Side-chain substitutions in a nanobody against an NAD(P)-binding domain

The starting design was a nanobody of 126 residues, modelled against an NAD(P)-binding domain-containing protein from the Terrabacteria group.

Target sequence: MARLRVAVLGLGEAGSAIAQDLLLAGAEVVGFDPVPEKTVPGLLRAQSEAEAAEGASLVLSVNWARVAREVAEKVAPVLRPGQVYADLLSTRQNWGPPL

Starting nanobody: QVQLQESGGGLVQAGGSLRLSCAASGSTSRILISGWYRQAPGKEREFVAGIVSSGVTIYADSVKGRFTISRDNAKNTVYLQMNSLKPEDTAVYYCAVLPLSSIGSIITGGGLFPYWGQGTQVTVSS

Predicted complex (target, then binder):
């Protein structure tokens, strides 16, 4: 199978668990969290949200509402057509319903 | 090719309990992320609870301590146990899943969650 590159932004308990699951499934995972000590084995740690997002097919933000907006603002300028940006914990439209 | 069917919604008095179920059918692989979302009239849809394949659970602050998400892997079913219900919990509740097999489809043009339920109404009267 083709190797999926996923950026995980926010490496708290949930973000780290998601990153681990993706790594075990054979994805390449690049992560960022402002707390330098937050990482998981096998994760490629970027220097910023934007760096993590560049080149990823899927960008997952696992951050609460106020932080999520800031993260989206940092990432938006580097997103290219074909990339998917999703905010797991947001109350906003990043996870629109089917249809 | 996954279909999700929610059940367990209804009308309940404040302080009561409901258990929502979300059964997945069709061709499914390992589910990476399952979640419950809700949308009250005139409000944006909001995250309620999630569970990752490792078993780690996530809750919105407004439901923490009252709601419990769980998963039965043998039945491909996700549950939301809702206790101590309040009128503010009134909403349509949607489940969503991201299976491992769907990640390629996301890359080719879909949104993150390829599969959503149709929603189940929960109404909490005072």
């Amino acid at each position: 199978m083709a190797r999926l590159r996923v950026a995980v932004l926010g490496l708290g308990e949930a973000g780290s668990a998601i990153a681990q699951d993706l790594l075990l499934a054979g994805a390449e995972v690049v992560g960022f969290d402002p707390v330098p000590e937050k990482t998981v084995p096998g994760l490629l740690r970027a220097q910023s949200e934007a760096e993590a997002a560049e080149g990823a097919s899927l960008v997952l933000s696992v951050n609460w509402a106020r932080v999520a907006r800031e993260v989206a603002e940092k990432v938006a300028p580097v997103l290219r057509p074909g990339q998917v940006y999703a905010d797991l914990l947001s109350t906003r439209q990043n996870w629109g319903p089917p249809l | 090719q996954v279909q999700l069917q929610e059940s367990g919604g209804g009308l309940v008095q404040a302080g009561g309990s409901l258990r929502l179920s979300c059964a997945a059918s069709g061709s499914t692989s390992r589910i990476l992320i399952s979640g419950w979302y809700r949308q009250a009239p005139g409000k944006e849809r909001e995250f309620v609870a999630g569970i990752v394949s490792s078993g780690v659970t996530i809750y919105a602050d407004s439901v923490k301590g009252r709601f419990t998400i769980s998963r039965d892997n043998a039945k491909n079913t996700v549950y939301l146990q809702m206790n101590s219900l309040k009128p503010e919990d009134t909403a349509v509740y949607y489940c969503a899943v991201l299976p491992l097999s769907s990640i390629g489809s996301i890359i080719t043009g879909g949104g993150l969650f390829p599969y959503w339920g149709q929603g189940t109404q929960v109404t909490v009267s005072s």

Numbering runs sequentially along each chain and follows no antibody scheme. The nanobody's CDR1 and CDR2 lay against a helical stretch of the target, from E13 to D21, with the binder's S53 hydrogen-bonded to D21. CDR3 spread nonpolar side chains over target strand residues, including L4, L58, L60, V84 and A86. From the framework, F47 rested on the target's W64 and L89, and E44 formed a salt bridge with its R92.

All structures and outcomes were computed, and no measured affinity backs these predictions. In each round, a script made paired substitutions in the current lead, the best design up to that point.

Round 1 changed I to V at position 33 and L to K at position 100, and the predicted effect was negative. These residues had packed against the target's I18 and A25, respectively. The variant had no reliable pose, so one can only suppose that a shorter side chain or a new charge suited these nonpolar contacts poorly.

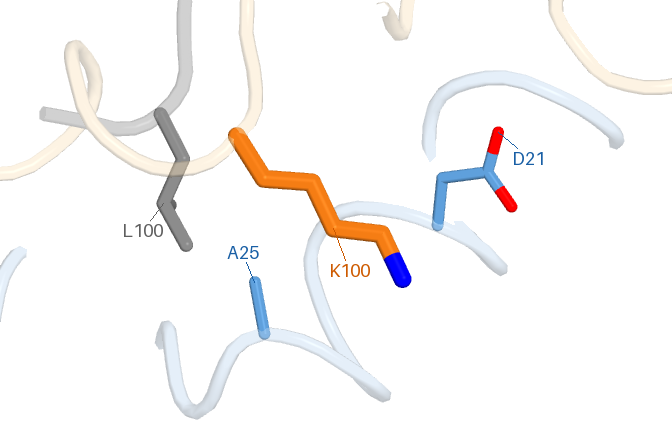
L to K at position 100 near target D21 and A25, with the old side chain gray, the new one orange and target residues blue. Here and below, any dashes link polar atoms that lie close in one sampled model; the text follows the consensus of the predictions, so the two can differ.

Round 2 tried L to V at position 32 and V to L at position 56, which the calculation disfavored. The binder's L32 had leaned on the target's D21, and V56 on its E13, A14 and A17. Both substitutions preserved nonpolar character, suggesting that shape mattered, but the variant's placement was too uncertain to show how.

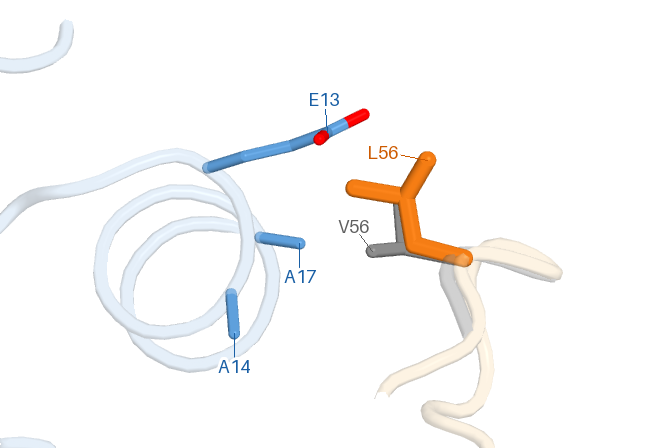
V to L at position 56 near target E13, A14 and A17, with the variant laid onto the earlier design's pose.

In round 3, L to W at position 112 and P to E at position 114 were predicted to stabilize the complex. Leucine had touched the target's L60, A86 and W95, whereas tryptophan covered L58, L60, V84 and A86. Its broad ring plausibly fitted this hydrophobic strand surface better. Glutamate formed a salt bridge with the target's R92, where proline had made no steady contact. The pose shifted, and the binder's I107 left the target's S57. This variant became the current lead.

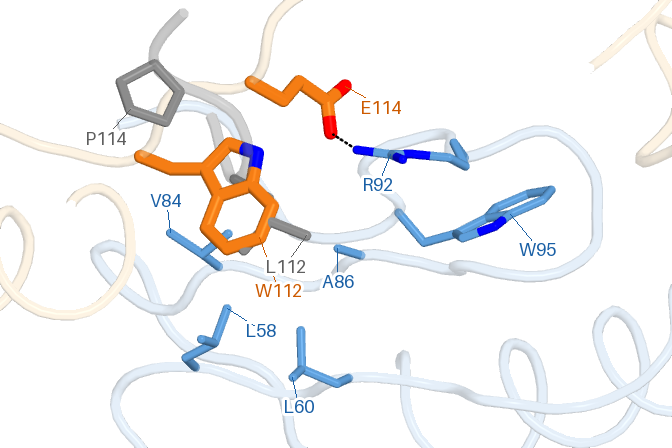
L to W at position 112 and P to E at position 114, with target L58, L60, V84, A86, R92 and W95.

Round 4 substituted V to T at position 56 and E to L at position 114, giving what was expected to be a weaker binder. Threonine stayed on the target's E13 but lost A17, as did the binder's V52. Leucine packed against the target's W95, giving up the salt bridge to R92. Either the lost charge pair or the thinner helix contact could have been responsible.

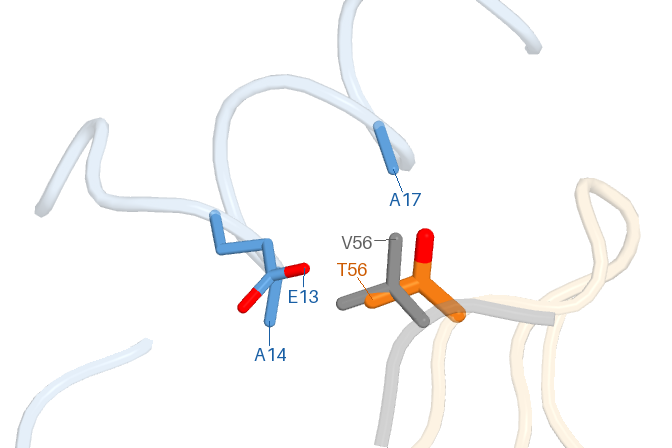
V to T at position 56, with target E13, A14 and A17.

Round 5 changed Y to S at position 59 and F to K at position 113, and was strongly favored by the calculation. Both tyrosine and serine only grazed the target's W64. F113 had no steady contact in the current lead, and lysine made none either, so local contacts did not explain the gain. Elsewhere, the binder's L32 moved from the target's I18 to L22, while I33 met I18 and L98 met L88. Both substitutions were carried forward.

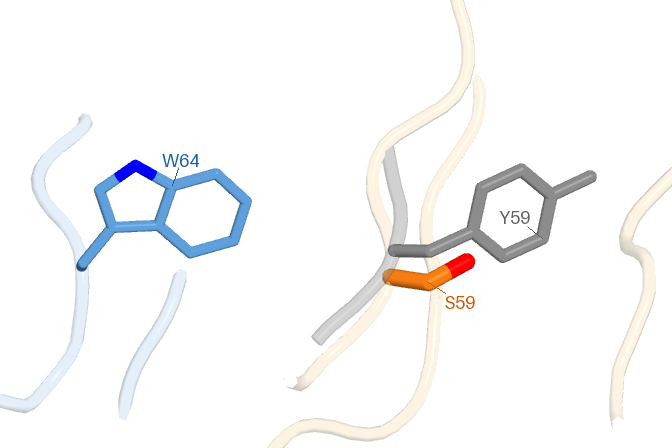
Y to S at position 59, beside target W64.

Round 6 brought I to L at position 33 and I to G at position 107, a pair predicted to be helpful. Leucine kept the contact with the target's I18 and also reached L88, perhaps because its branch lies farther from the backbone. Glycine all but gave up the target's L4. The binder's I103 also left L4, and V52 left I18, so some packing was evidently dispensable. The variant became the current lead.

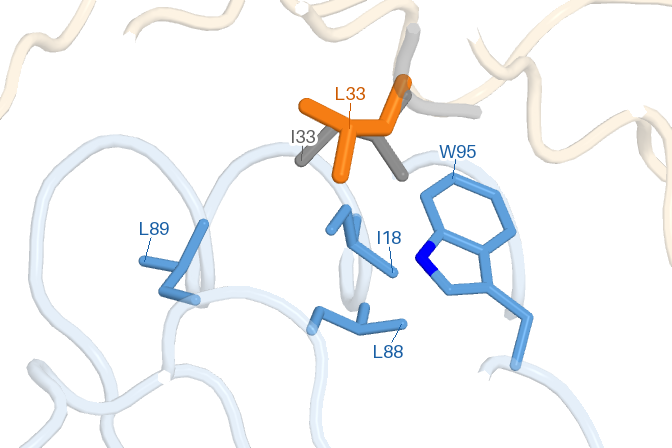
I to L at position 33, with target I18, L88, L89 and W95.

In round 7, L to Y at position 32 and L to V at position 100 were predicted to be very harmful. L32 had packed on the target's D21 and L22, and L100 on its A25. A bulky ring and a shortened side chain may have upset the fit along this helix, though no dependable pose emerged to check that.

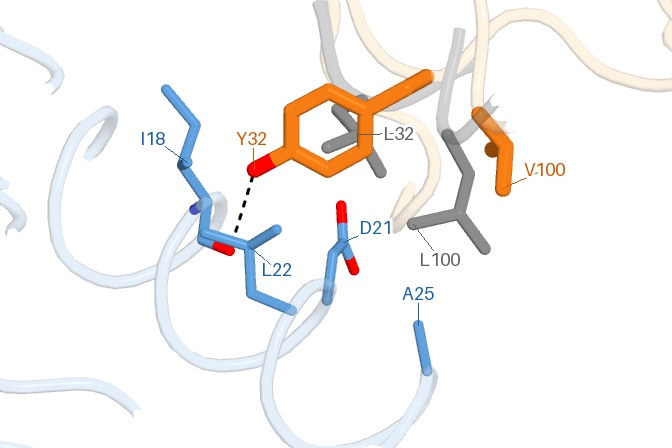
L to Y at position 32 and L to V at position 100, with target I18, D21, L22 and A25.

Round 8 paired V to P at position 52 with I to A at position 106, and the calculation disfavored it. Proline retained valine's contacts with the target's A14 and A17. Alanine still touched the target's V84 but no longer reached L58. Reduced hydrophobic coverage was a likely cost, although proline could also have strained CDR2.

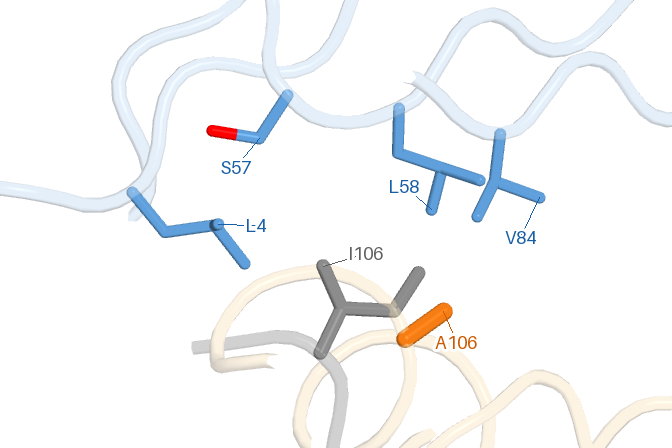
I to A at position 106, with target L4, S57, L58 and V84.

Round 9 introduced L to H at position 32 and S to E at position 53, with a strongly negative predicted effect. Histidine remained against the target's D21 but lost L22. Serine had donated a hydrogen bond to D21, whereas glutamate placed a negative charge beside that aspartate. Repulsion probably compounded the loss of packing.

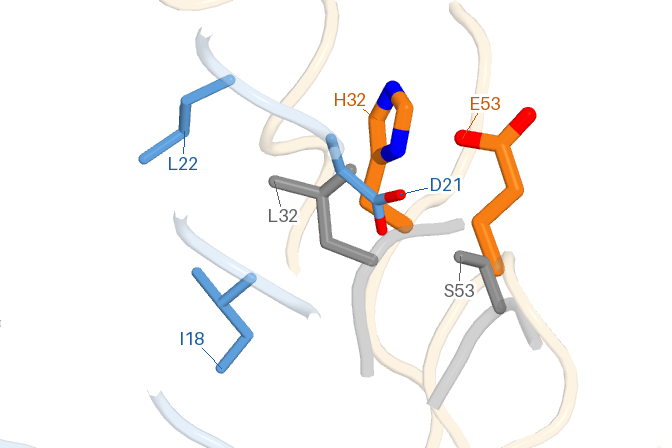
L to H at position 32 and S to E at position 53, with target I18, D21 and L22.

In round 10, V to A at position 56 and G to N at position 104 were predicted to be harmless, with no clear gain. Alanine packed on the target's E13 as valine had, and asparagine, like glycine, merely brushed its M1. The binder's W116 gained the target's N94 while W112 lost W95. Both substituted positions seemed to tolerate these replacements, but the current lead was retained.

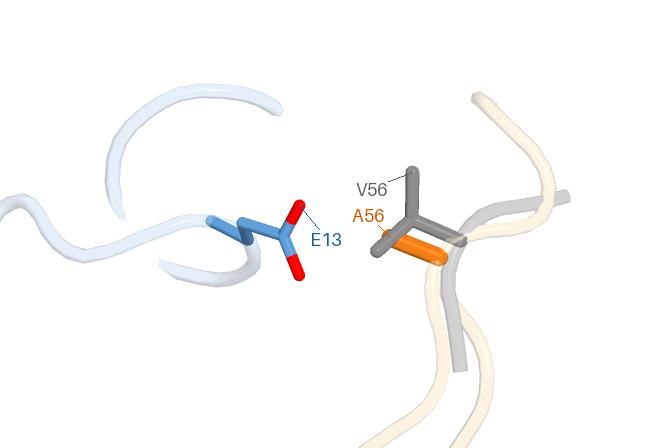
V to A at position 56, beside target E13.

Round 11 made the substitutions T to D at position 57 and L to H at position 98, which were predicted to destabilize the complex greatly. Before and after, these positions had only marginal contact with the target's E13 and L88, respectively. Aspartate near a glutamate, or polar histidine near a leucine, may have been unfavorable. Packing also rearranged, with the binder's L100, I103 and W112 losing the target's A25, L58 and W95, respectively, despite gains elsewhere.

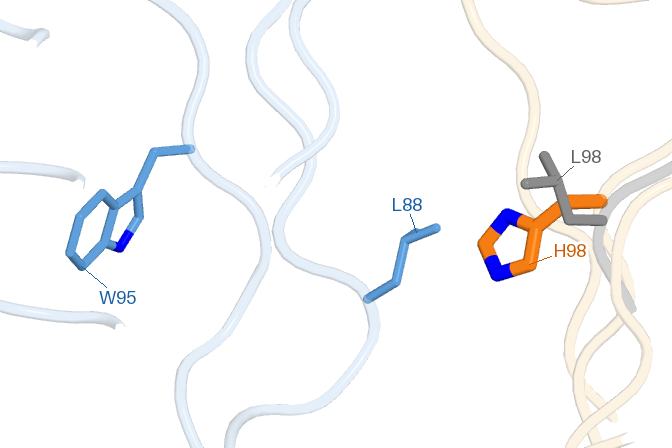
L to H at position 98, with target L88 and W95.

Round 12 tested A to I at position 96 and T to W at position 108, and the variant was expected to be a much weaker binder. Isoleucine gained packing on the target's W95 that alanine had lacked, while neither threonine nor tryptophan held a steady contact. The contacts did not account for the result, though the extra bulk might have disturbed CDR3 itself.

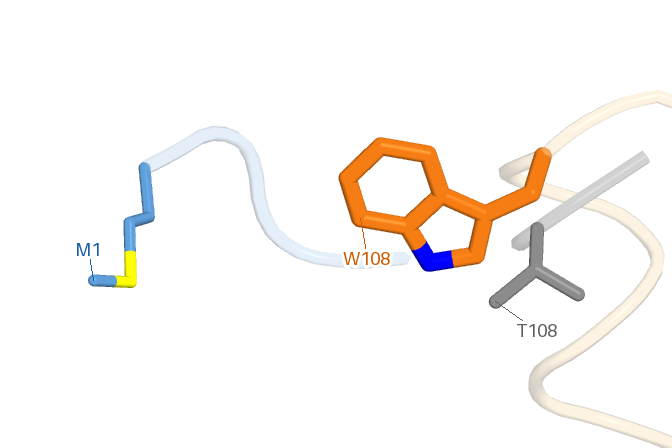
T to W at position 108, with target M1.

In round 13, R to L at position 30 and L to A at position 100 were strongly disfavored by the calculation. Arginine had formed a salt bridge with the target's D21, which leucine scarcely reached. Alanine lost the target's A25, and the binder's L32 slipped off L22. The variant thus appeared to loosen both its electrostatic and its nonpolar hold on the helix.

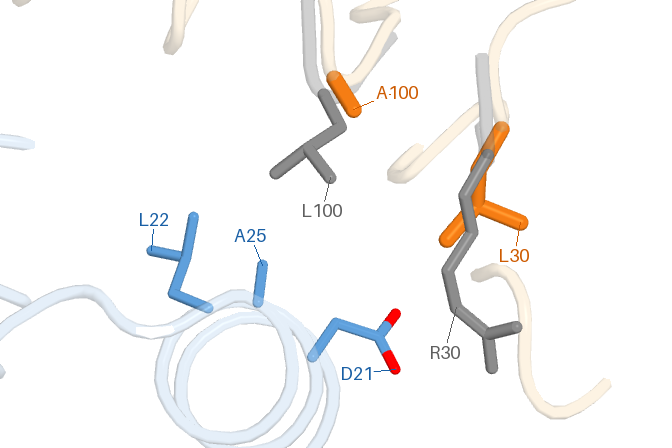
R to L at position 30 and L to A at position 100, with target D21, L22 and A25.

Round 14 changed A to L at position 96 and I to L at position 106, and the predicted effect was negative. Position 96 still had no steady contact, and L106 packed on the target's L58 and V84 as isoleucine had. The binder's V52 gained the target's I18, while W112 lost W95. These small differences offered no firm explanation.

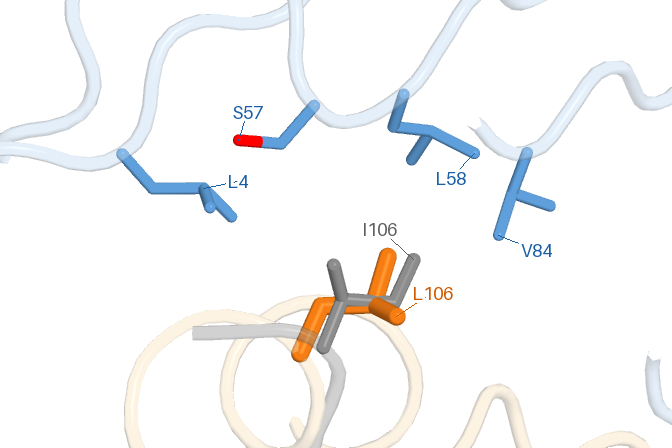
I to L at position 106, with target L4, S57, L58 and V84.

Round 15 combined I to L at position 103 with I to P at position 106, and was predicted to be very harmful. L103 kept the target's L58 but exchanged L22 for L4. Proline lost isoleucine's packing on both L58 and V84. Its ring restricts the backbone and removes an amide hydrogen, so it may also have distorted the loop.

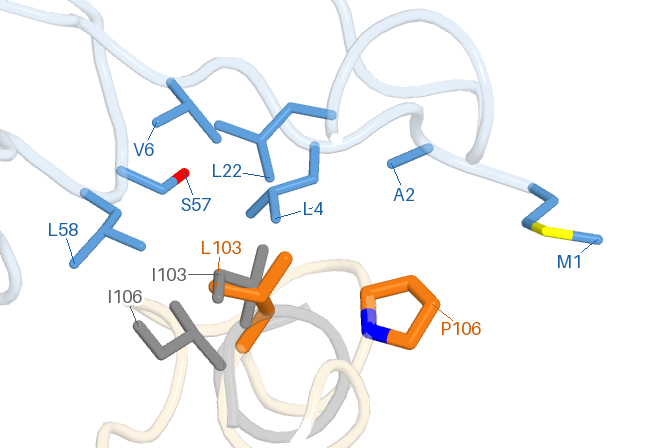
I to L at position 103 and I to P at position 106, with target residues including L4, L22, S57 and L58.

In round 16, L to Y at position 32 and L to F at position 33 were predicted to destabilize the complex severely. Tyrosine added the target's I18 to the existing D21 and L22 contacts, while phenylalanine kept L88 but lost I18. Adjacent aromatic rings may have been too bulky to sit well here. Tyrosine at position 32 had also accompanied a large predicted loss in round 7.

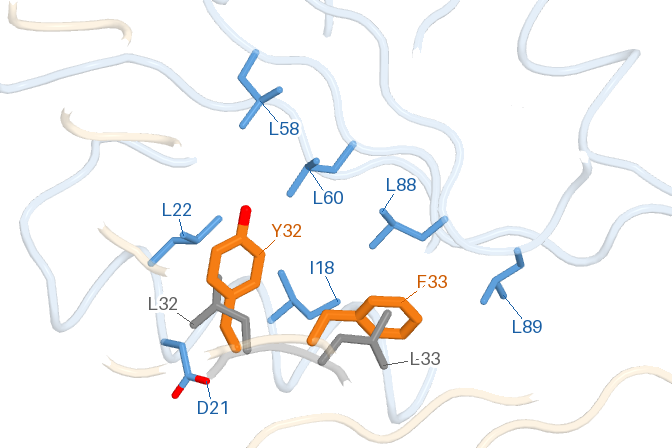
L to Y at position 32 and L to F at position 33, with target residues including I18, D21, L22 and L88.

Round 17 applied R to N at position 30 and I to D at position 58, yielding what was expected to be a far weaker binder. Asparagine did not replace the salt bridge to the target's D21. Isoleucine had nestled among the target's A14, W64 and L89, but aspartate touched only W64. A carboxylate in such nonpolar surroundings would probably pay heavily for shedding water.

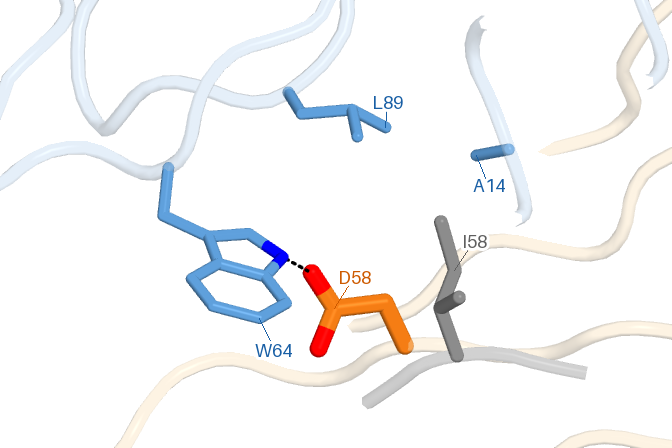
I to D at position 58, with target A14, W64 and L89.

Round 18 changed W to L at position 112 and E to P at position 114, restoring the starting residues, and the calculation disfavored it. Tryptophan had spanned the target's L58, V84, A86 and W95, whereas leucine reached only V84. In the current lead, E114 packed on the target's W95 and hydrogen-bonded to its backbone, in place of the earlier R92 salt bridge. Proline kept only the packing. This supported the pair from round 3 without separating their contributions.

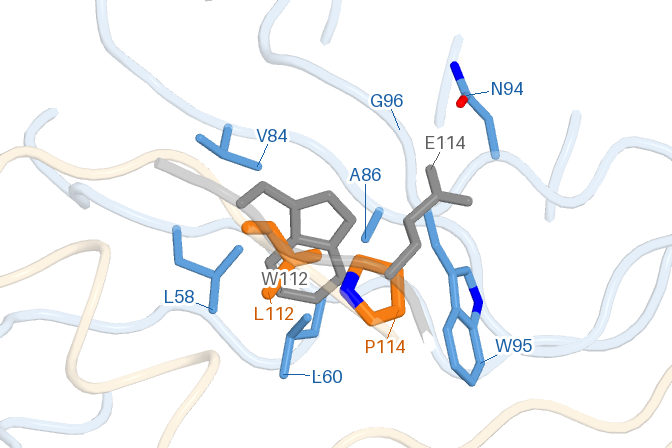
W to L at position 112 and E to P at position 114, with target residues including L58, V84, A86 and W95.

The best design was therefore the lead from round 6, carrying L33, S59, G107, W112, K113 and E114. The calculation favored it far above the start and modelled its interface with confidence.

Final nanobody: QVQLQESGGGLVQAGGSLRLSCAASGSTSRILLSGWYRQAPGKEREFVAGIVSSGVTISADSVKGRFTISRDNAKNTVYLQMNSLKPEDTAVYYCAVLPLSSIGSIGTGGGWKEYWGQGTQVTVSS

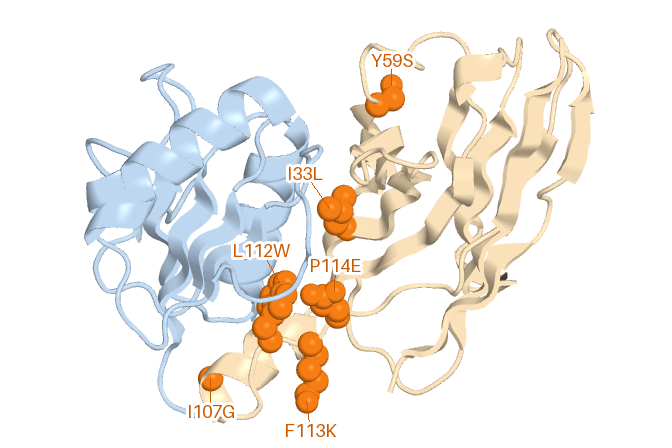
The final complex, with the target pale blue, the binder pale orange and side chains that differ from the start as orange spheres.

Because substitutions came in pairs, the preferences of single positions remain inferences. Along the target's helix, the predictions favor arginine at binder position 30 and serine at 53 to engage D21, with leucines at 32, 33 and 100 covering I18, L22, A25 and nearby L88. They favor nonpolar F47 and I58 against the target's W64 and L89, and V52 against its A14 and A17. On the target's strands, they favor isoleucines at binder positions 103 and 106 and a broad tryptophan at 112, with glutamate at 114 beside the target's W95. S59 and K113 came with the largest predicted gain, for reasons the contacts left unclear.

The predictions argue against negative charge near the target's D21 or at binder position 58, aromatic bulk at 32 and 33, shorter or charged side chains at 100, larger ones at 96, and alanine or proline at 106.